# Substitutions in a nanobody designed against a Clostridium UTRA domain

The target was a UTRA domain-containing protein from Clostridium.

Target sequence: MYKINRLRLVDGEAVANEVVYIPCEYCGFVTRDDLEGSLFKLLEEKGHIIESTESSLAAVIMDDELKDLFNVDKQVPLLKSHNTALNSEGEIIYVEDAIYRSDKYILEINISKREGKLK

Starting nanobody, numbered sequentially along the chain: QVQLQESGGGLVMTGGSLRLSCAVSGRTSDTLGVAWFRQAPGKEREFVSGMEWDGTFTYSADSVKDRFTISRDKTKNTVYLQMNSLKPEDTAVYYCAAETKGEGKPIFKPSGYDYWGQGTQVTVSS

Folding the sequences together gives this model.
């Protein structure tokens, strides 16, 4: 898998850092415009349909590395996520690790009832 | 014309570190990204790590993703490749390359890059 790191800015201020791991089979045709667009749209266009996402969320405390990354010298609330996207065969389509300033970024999650699925 | 000059190559022991530098001159607003490639004897030139000039994206091949870090010095127009935990498999000529504005340029392939440096040798001994 190739590693893609994105620093998200709002009004010149860092609000999120996202690290995505994508399969090597995309290496021949991935363009800068593909990454600036929707990664989900690129994956769907290549036949990789996301069936489910396995996710974990945790609050984290800023250390010196994170203060440098977000260009802040104070504690701000952070949310760390780990996401694995799966197709209908249970194969990993991508993995994402992200850290968000939760004072600047609201992570909205909708959870549907799924009896007898995902354990 | 964009011109690229690599430096910082050399001989290092397994487990050691090196920092490669790529001085970029003649850059215009059309320069979108810079990447490092490497070529070992008898092999094709392969992507190592790259970044967009504005710093919003960085990219790394799987083989180096946790050992090599790409960065840029805004004041010097210089791109760096920090190479840690070096292995004999990292032995290669390292090339710096620049992408300019254009449609459909693949970012992980040599064909996506318009300008190239002369290369710098990195040798990792056991």
């Amino acid at each position: 898998m190739y590693k893609i790191n994105r620093l998200r800015l709002v009004d010149g201020e860092a609000v999120a850092n996202e690290v995505v791991y994508i399969p090597c089979e995309y290496c021949g045709f991935v363009t800068r415009d593909d990454l600036e667009g929707s990664l989900f749209k690129l994956l769907e266009e290549k036949g990789h349909i996301i069936e489910s996402t396995e996710s974990s969320l945790a609050a984290v405390i800023m250390d010196d590395e994170l203060k440098d990354l977000f260009n802040v010298d104070k504690q701000v609330p952070l949310l760390k996520s780990h996401n694995t996207a799966l197709n209908s065969e249970g194969e990993i389509i991508y993995v994402e690790d992200a850290i968000y300033r939760s004072d600047k970024y609201i992570l909205e999650i909708n959870i549907s009832k799924r009896e007898g699925k995902l354990k | 014309q964009v011109q690229l000059q690599e430096s910082g190559g050399g001989l290092v022991m397994t487990g050691g570190s090196l920092r490669l530098s790529c001085a970029v001159s003649g850059r215009t607003s059309d320069t979108l990204g810079v990447a490092w490639f490497r070529q070992a004897p008898g092999k094709e030139r392969e992507f190592v790590s790259g970044m967009e000039w504005d710093g919003t994206f960085t990219y790394s091949a799987d083989s180096v993703k946790d050992r090599f870090t790409i960065s840029r010095d805004k004041t010097k127009n210089t791109v760096y490749l920090q190479m840690n935990s070096l292995k004999p498999e990292d032995t290669a000529v390292y090339y710096c390359a620049a992408e300019t504005k254009g449609e459909g340029k693949p970012i992980f392939k040599p064909s996506g890059y318009d300008y190239w440096g002369q290369g710098t040798q990195v040798t990792v001994s056991s």

All structures and outcomes described here were computed, and none was measured in an assay.

## The CDR2 and CDR3 surfaces

In the first trial, F57K/F108P yielded a binder predicted to grip the target far less firmly than the starting design, which served as the initial reference. F57, in CDR2, had lain against target I4, R6 and L35, while F108, in CDR3, had packed against target Y2, I4, C27 and V30. The variant could not be placed on the target with confidence, so its contacts were unknown. Removing two aromatic rings from a largely hydrophobic surface was a plausible cause, although neither substitution could be blamed individually.

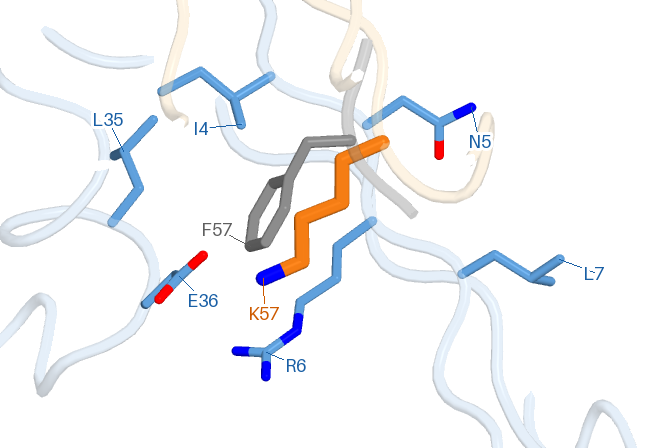
F57K laid onto the earlier design's pose near target I4, R6, L35 and E36, with the old side chain in gray, the new one in orange and target residues in blue. Only one of the repeated predictions is pictured each time, with dashes for its possible hydrogen bonds; the text counts only contacts that most of the models share.

With G104M/I107R, both in CDR3, predicted binding dropped far below that of the reference. G104 had only grazed target T31, but I107 had formed a backbone hydrogen bond with target V30 and packed against V30, T31, R32 and L35. Again, no reliable pose emerged. An arginine at 107 would bring a positive charge to a site bordered by the target's own R32, which may have been unfavorable, though the added bulk of methionine could also have contributed.

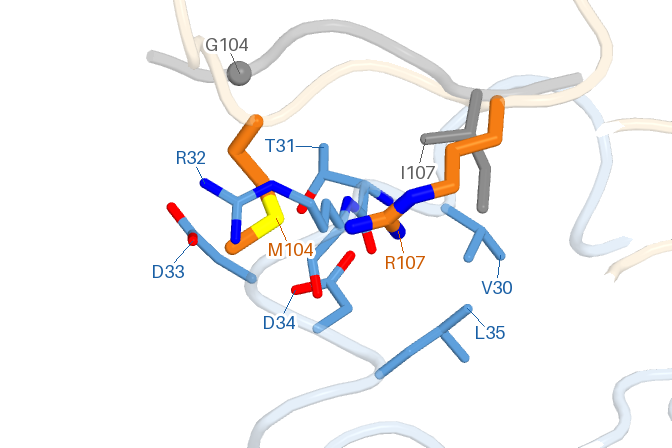
G104M/I107R laid onto the earlier design's pose, beside target residues V30 to L35.

The binder with G102N was predicted to outbind the reference. The CDR3 glycine had made no consistent contact, whereas asparagine packed against target R32 and formed a hydrogen bond with target D33. Its small, neutral amide appeared well suited to a site where opposite charges lay side by side. This variant became the reference.

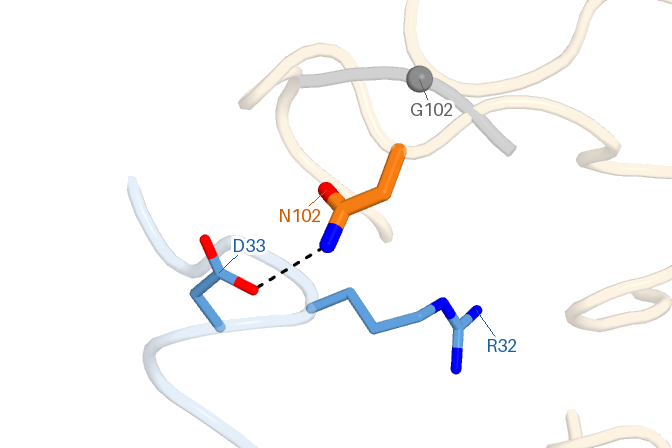
G102N beside target R32 and D33.

In terms of predicted binding, F57W/I107S made the binder far inferior to the reference. Tryptophan retained the contacts of F57 with target I4, R6 and L35, losing only one with E36. Serine, however, kept none of the steady contacts of I107, including the backbone hydrogen bond to target V30, and the nearby binder residue K109 lost its packing on target G28. The pattern suggested that CDR3 had loosened without its hydrophobic anchor, although a cost from tryptophan could not be excluded.

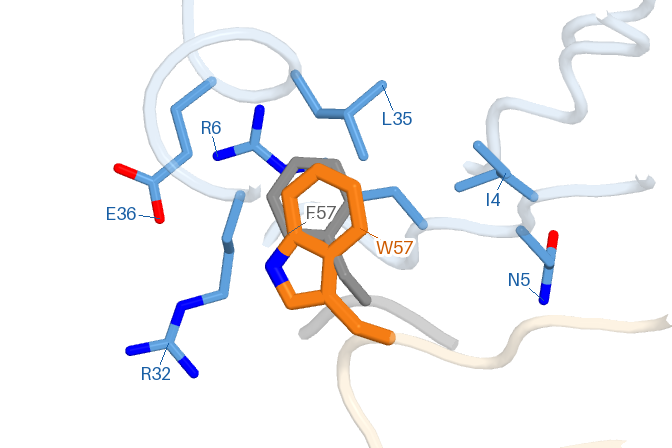
F57W among target I4, R6, R32, L35 and E36.

## Around target R32 and L35

E99D yielded a binder expected to hold the target more firmly than the reference. The CDR3 glutamate had already formed a salt bridge with target R32. Aspartate, shorter by one methylene group, preserved that bridge and also packed against the arginine. Since the charge was unchanged, the benefit probably came from a closer fit. E99D was carried forward alongside G102N.

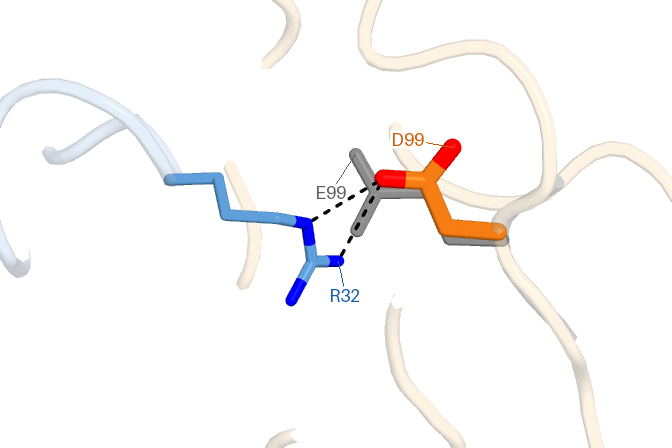
E99D beside target R32.

Given E52W, modelled binding stayed about level with the reference. E52, in CDR2, had packed against target R32 and formed a salt bridge with it, but had also sat near the like charge of target E36. Tryptophan gave up the bridge and packed against R32, L35 and E36. Elsewhere, binder T31 gained a backbone hydrogen bond to target R32, and binder T56 reached target L9. Against this, the hydrogen bonds from binder Y59 to target R32 and from binder N102 to target D33 were lost, as was the packing of D99 on the arginine. The gains and losses apparently balanced, and E52 was retained.

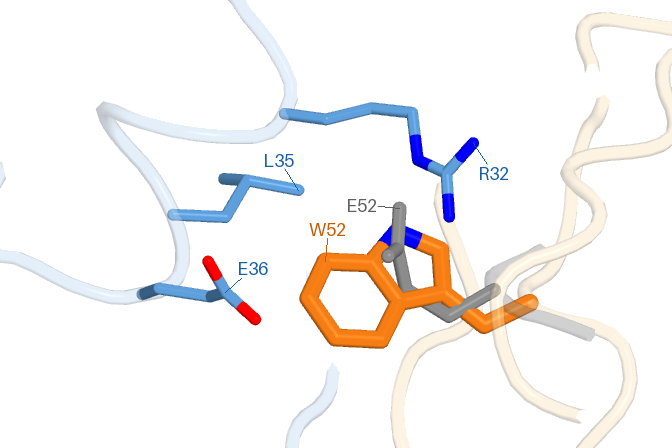
E52W beside target R32, L35 and E36.

The binder with L32N/G104A was predicted to underperform the reference. In CDR1, position 32 only brushed target R32, whether as leucine or asparagine. Alanine at 104 packed against target T31, which glycine had hardly reached. However, N102 lost its contacts with target R32 and D33, and Y59 lost its hydrogen bond to R32. The added methyl group may have shifted CDR3 at the expense of these interactions, but its effect could not be separated from that of L32N. The reference was unchanged.

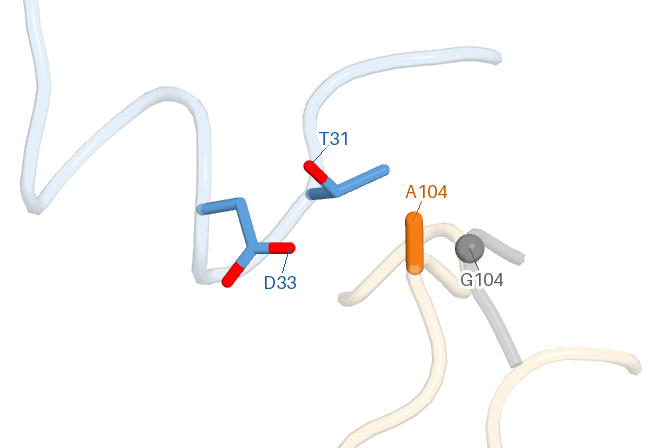
G104A near target T31 and D33.

F57T/G112A presumably made the binder superior to the reference in binding the target. In the reference, F57 had packed against target R6, L35 and E36, and the smaller threonine kept the first two contacts. Binder E52 now packed against target L35 and no longer lay close to E36, suggesting that removal of the ring let it settle with less repulsion. Position 112, in CDR3, made no steady contact as either residue, but alanine might have stiffened the loop, so the credit could not be divided. Both substitutions entered the reference.

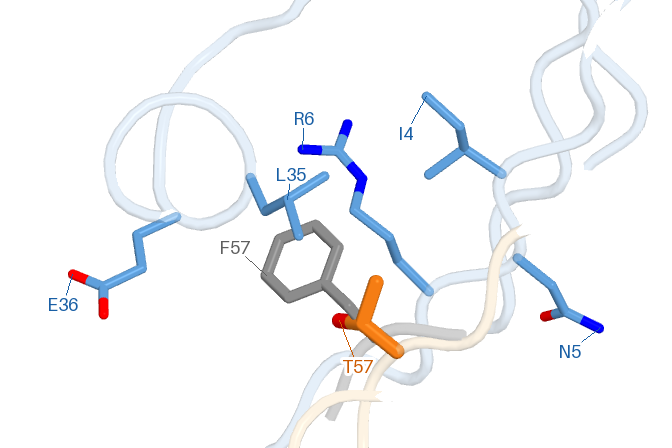
F57T among target I4, N5, R6, L35 and E36.

T57K/P106L yielded a binder predicted to grip the target less firmly than this new reference. Lysine kept the packing on target R6 and L35 and added a salt bridge with E36. Leucine at 106, in CDR3, extended the proline's contact with target G28 to include F29. Meanwhile, binder E52 lost its packing on target L35 and again lay near E36. That shift, or the loss of the proline's backbone constraint, may have outweighed the new contacts. Neither substitution was kept.

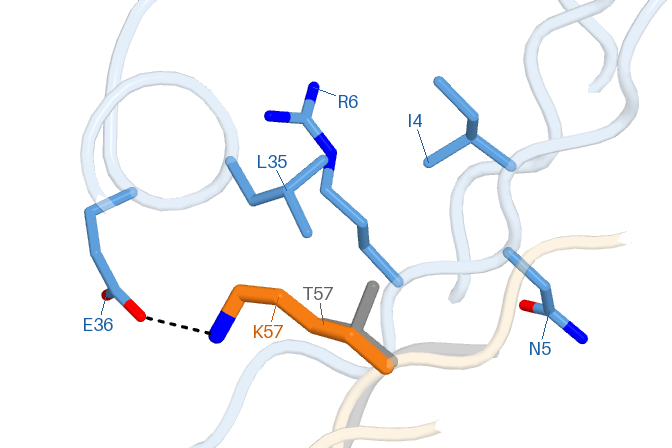
T57K near target R6, L35 and E36.

## The loops facing target G28 to L35

With I107P, computed binding fell relative to the reference. Proline still packed against target T31 and R32, but lost the packing on V30 and L35 and the backbone hydrogen bond to V30. The loss of this bond fitted the chemistry of proline, which has no backbone amide hydrogen to donate. Although binder P106 picked up a contact with target V30, E52 and T57 both lost contact with target L35, and T57 also left R6. The disturbance thus appeared to spread from CDR3 to CDR2.

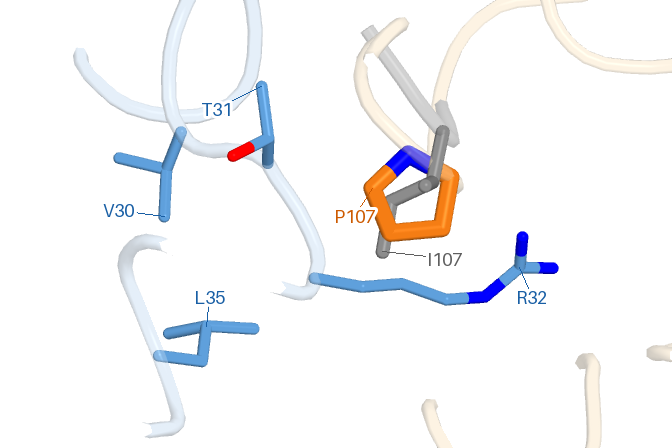
I107P beside target V30, T31, R32 and L35.

The binder with I107V was predicted to roughly match the reference. Valine preserved the backbone hydrogen bond to target V30 and the packing on T31, R32 and L35, though it no longer packed on V30. Binder E52 and T57 lost their contacts with target L35 and E52 again lay close to E36, while framework residue D62 gained a contact with target Y2. Comparison with proline and serine suggested that this position needed a branched hydrophobic side chain together with an intact backbone bond. I107 remained in place.

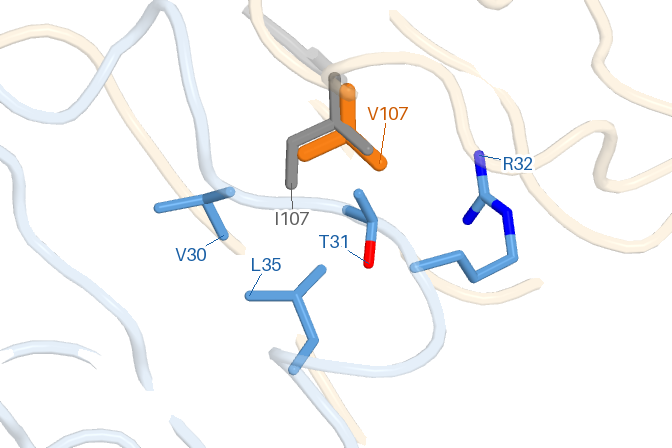
I107V beside target V30, T31, R32 and L35.

In terms of expected binding, G33E left the binder far inferior to the reference. The CDR1 glycine had scarcely reached target R32, whereas glutamate packed against it and formed a salt bridge. At the same time, binder E52 lost its packing on target R32 and L35 and lay near E36, and T57 lost contact with L35. Because E52 and D99 already paired with this arginine, another carboxylate may have crowded the site and repelled its neighbors. The binder might also have depended on the small size or flexibility of glycine there.

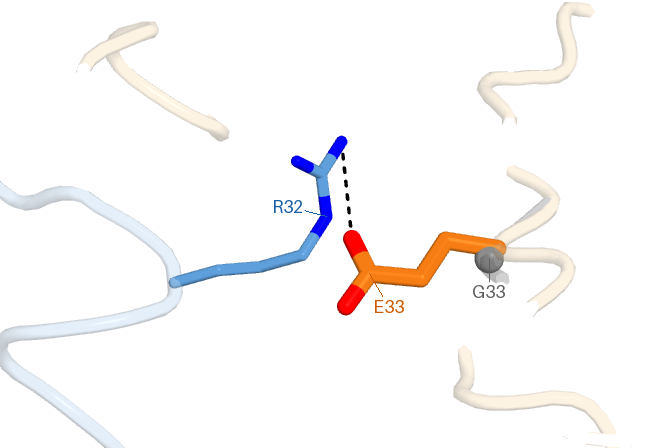
G33E beside target R32.

P106V yielded a binder predicted to hold the target much less firmly than the reference. Proline had packed only against target G28, and the valine variant had no dependable pose. So modest a contact did not explain so large a loss. More probably, proline shaped CDR3 to present the adjacent I107 and F108. This reading also fitted the milder decline of the earlier variant containing P106L, since leucine restricts the backbone differently from β-branched valine.

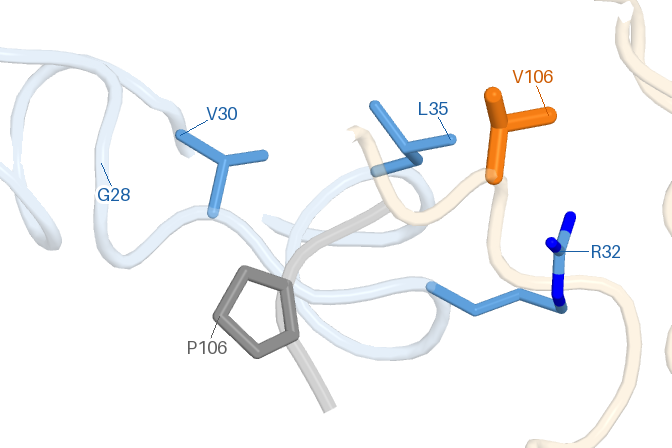
P106V laid onto the earlier design's pose, near target G28, V30, R32 and L35.

## The strand pairing at target N5

Given T58N, predicted binding stayed about level. T58 lay in the stretch of CDR2 that ran along the target's N-terminal strand, where it formed a backbone hydrogen bond with target N5. Asparagine kept this bond, as might be expected for an interaction between main-chain atoms. The reference retained threonine.

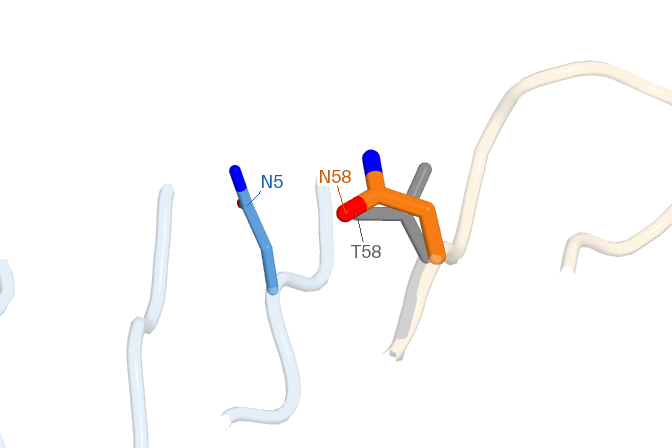
T58N beside target N5.

The binder with T58A was expected to underperform the reference. Alanine also preserved the backbone hydrogen bond with target N5, so the contacts did not account for the decline. Threonine and asparagine are both larger and more polar than alanine, and either property may have helped to support the paired strands.

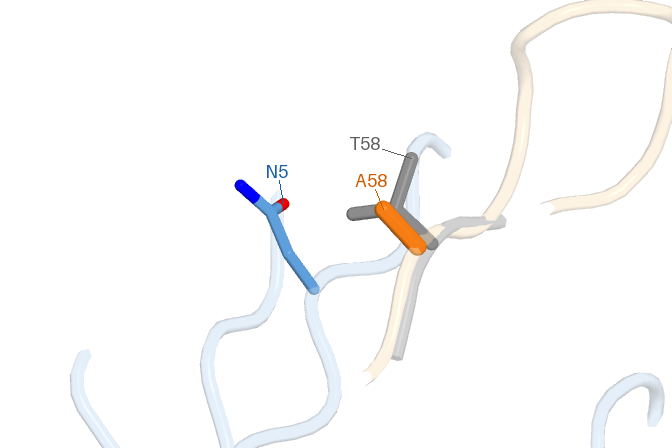
T58A beside target N5.

## The interface as a whole

The best design combined F57T, E99D, G102N and G112A. It had a confidently modelled interface and was predicted to bind far better than the starting nanobody.

Final sequence: QVQLQESGGGLVMTGGSLRLSCAVSGRTSDTLGVAWFRQAPGKEREFVSGMEWDGTTTYSADSVKDRFTISRDKTKNTVYLQMNSLKPEDTAVYYCAADTKNEGKPIFKPSAYDYWGQGTQVTVSS

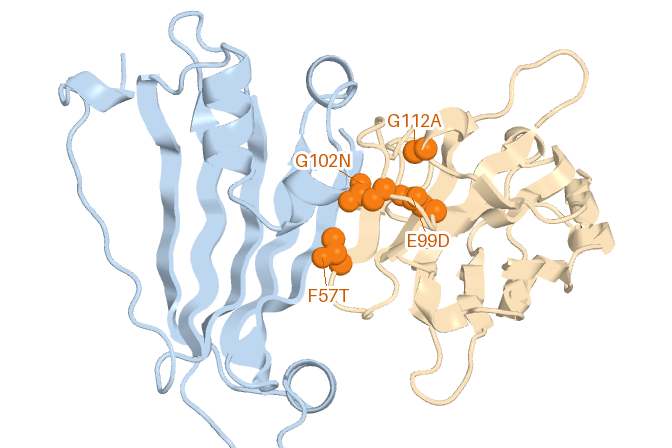
The final complex, with the target in pale blue, the binder in pale orange and the side chains that differ from the start as orange spheres.

The predictions favored a binder that paired with the target's N-terminal strand, through backbone hydrogen bonds from binder T56, T58 and S60 to target L7, N5 and K3. Position 58 accepted threonine or asparagine more readily than alanine. Around this pairing, framework residues F47 and A61 covered target Y2, and binder Y59 packed on target I4 and L35. A small threonine sufficed at 57, at least when accompanied by A112.

In CDR3, the predictions favored proline at 106 and isoleucine or valine at 107, with its backbone bond to target V30 intact. The aromatic F108 rested on target Y2, C27 and V30, although its role was never tested alone. Target R32 was best served by the short acidic D99 and by the neutral N102, which also reached target D33, while position 52 could offer either a salt bridge or broad aromatic packing.

The computed outcomes argued against proline, and probably polar or charged residues, at binder position 107, and against replacing P106 or adding a further acid at binder position 33. Glycine also remained the safer choice at 104. New contacts, even salt bridges, did not ensure better predicted binding when they came at the expense of the existing arrangement around target R32 and L35.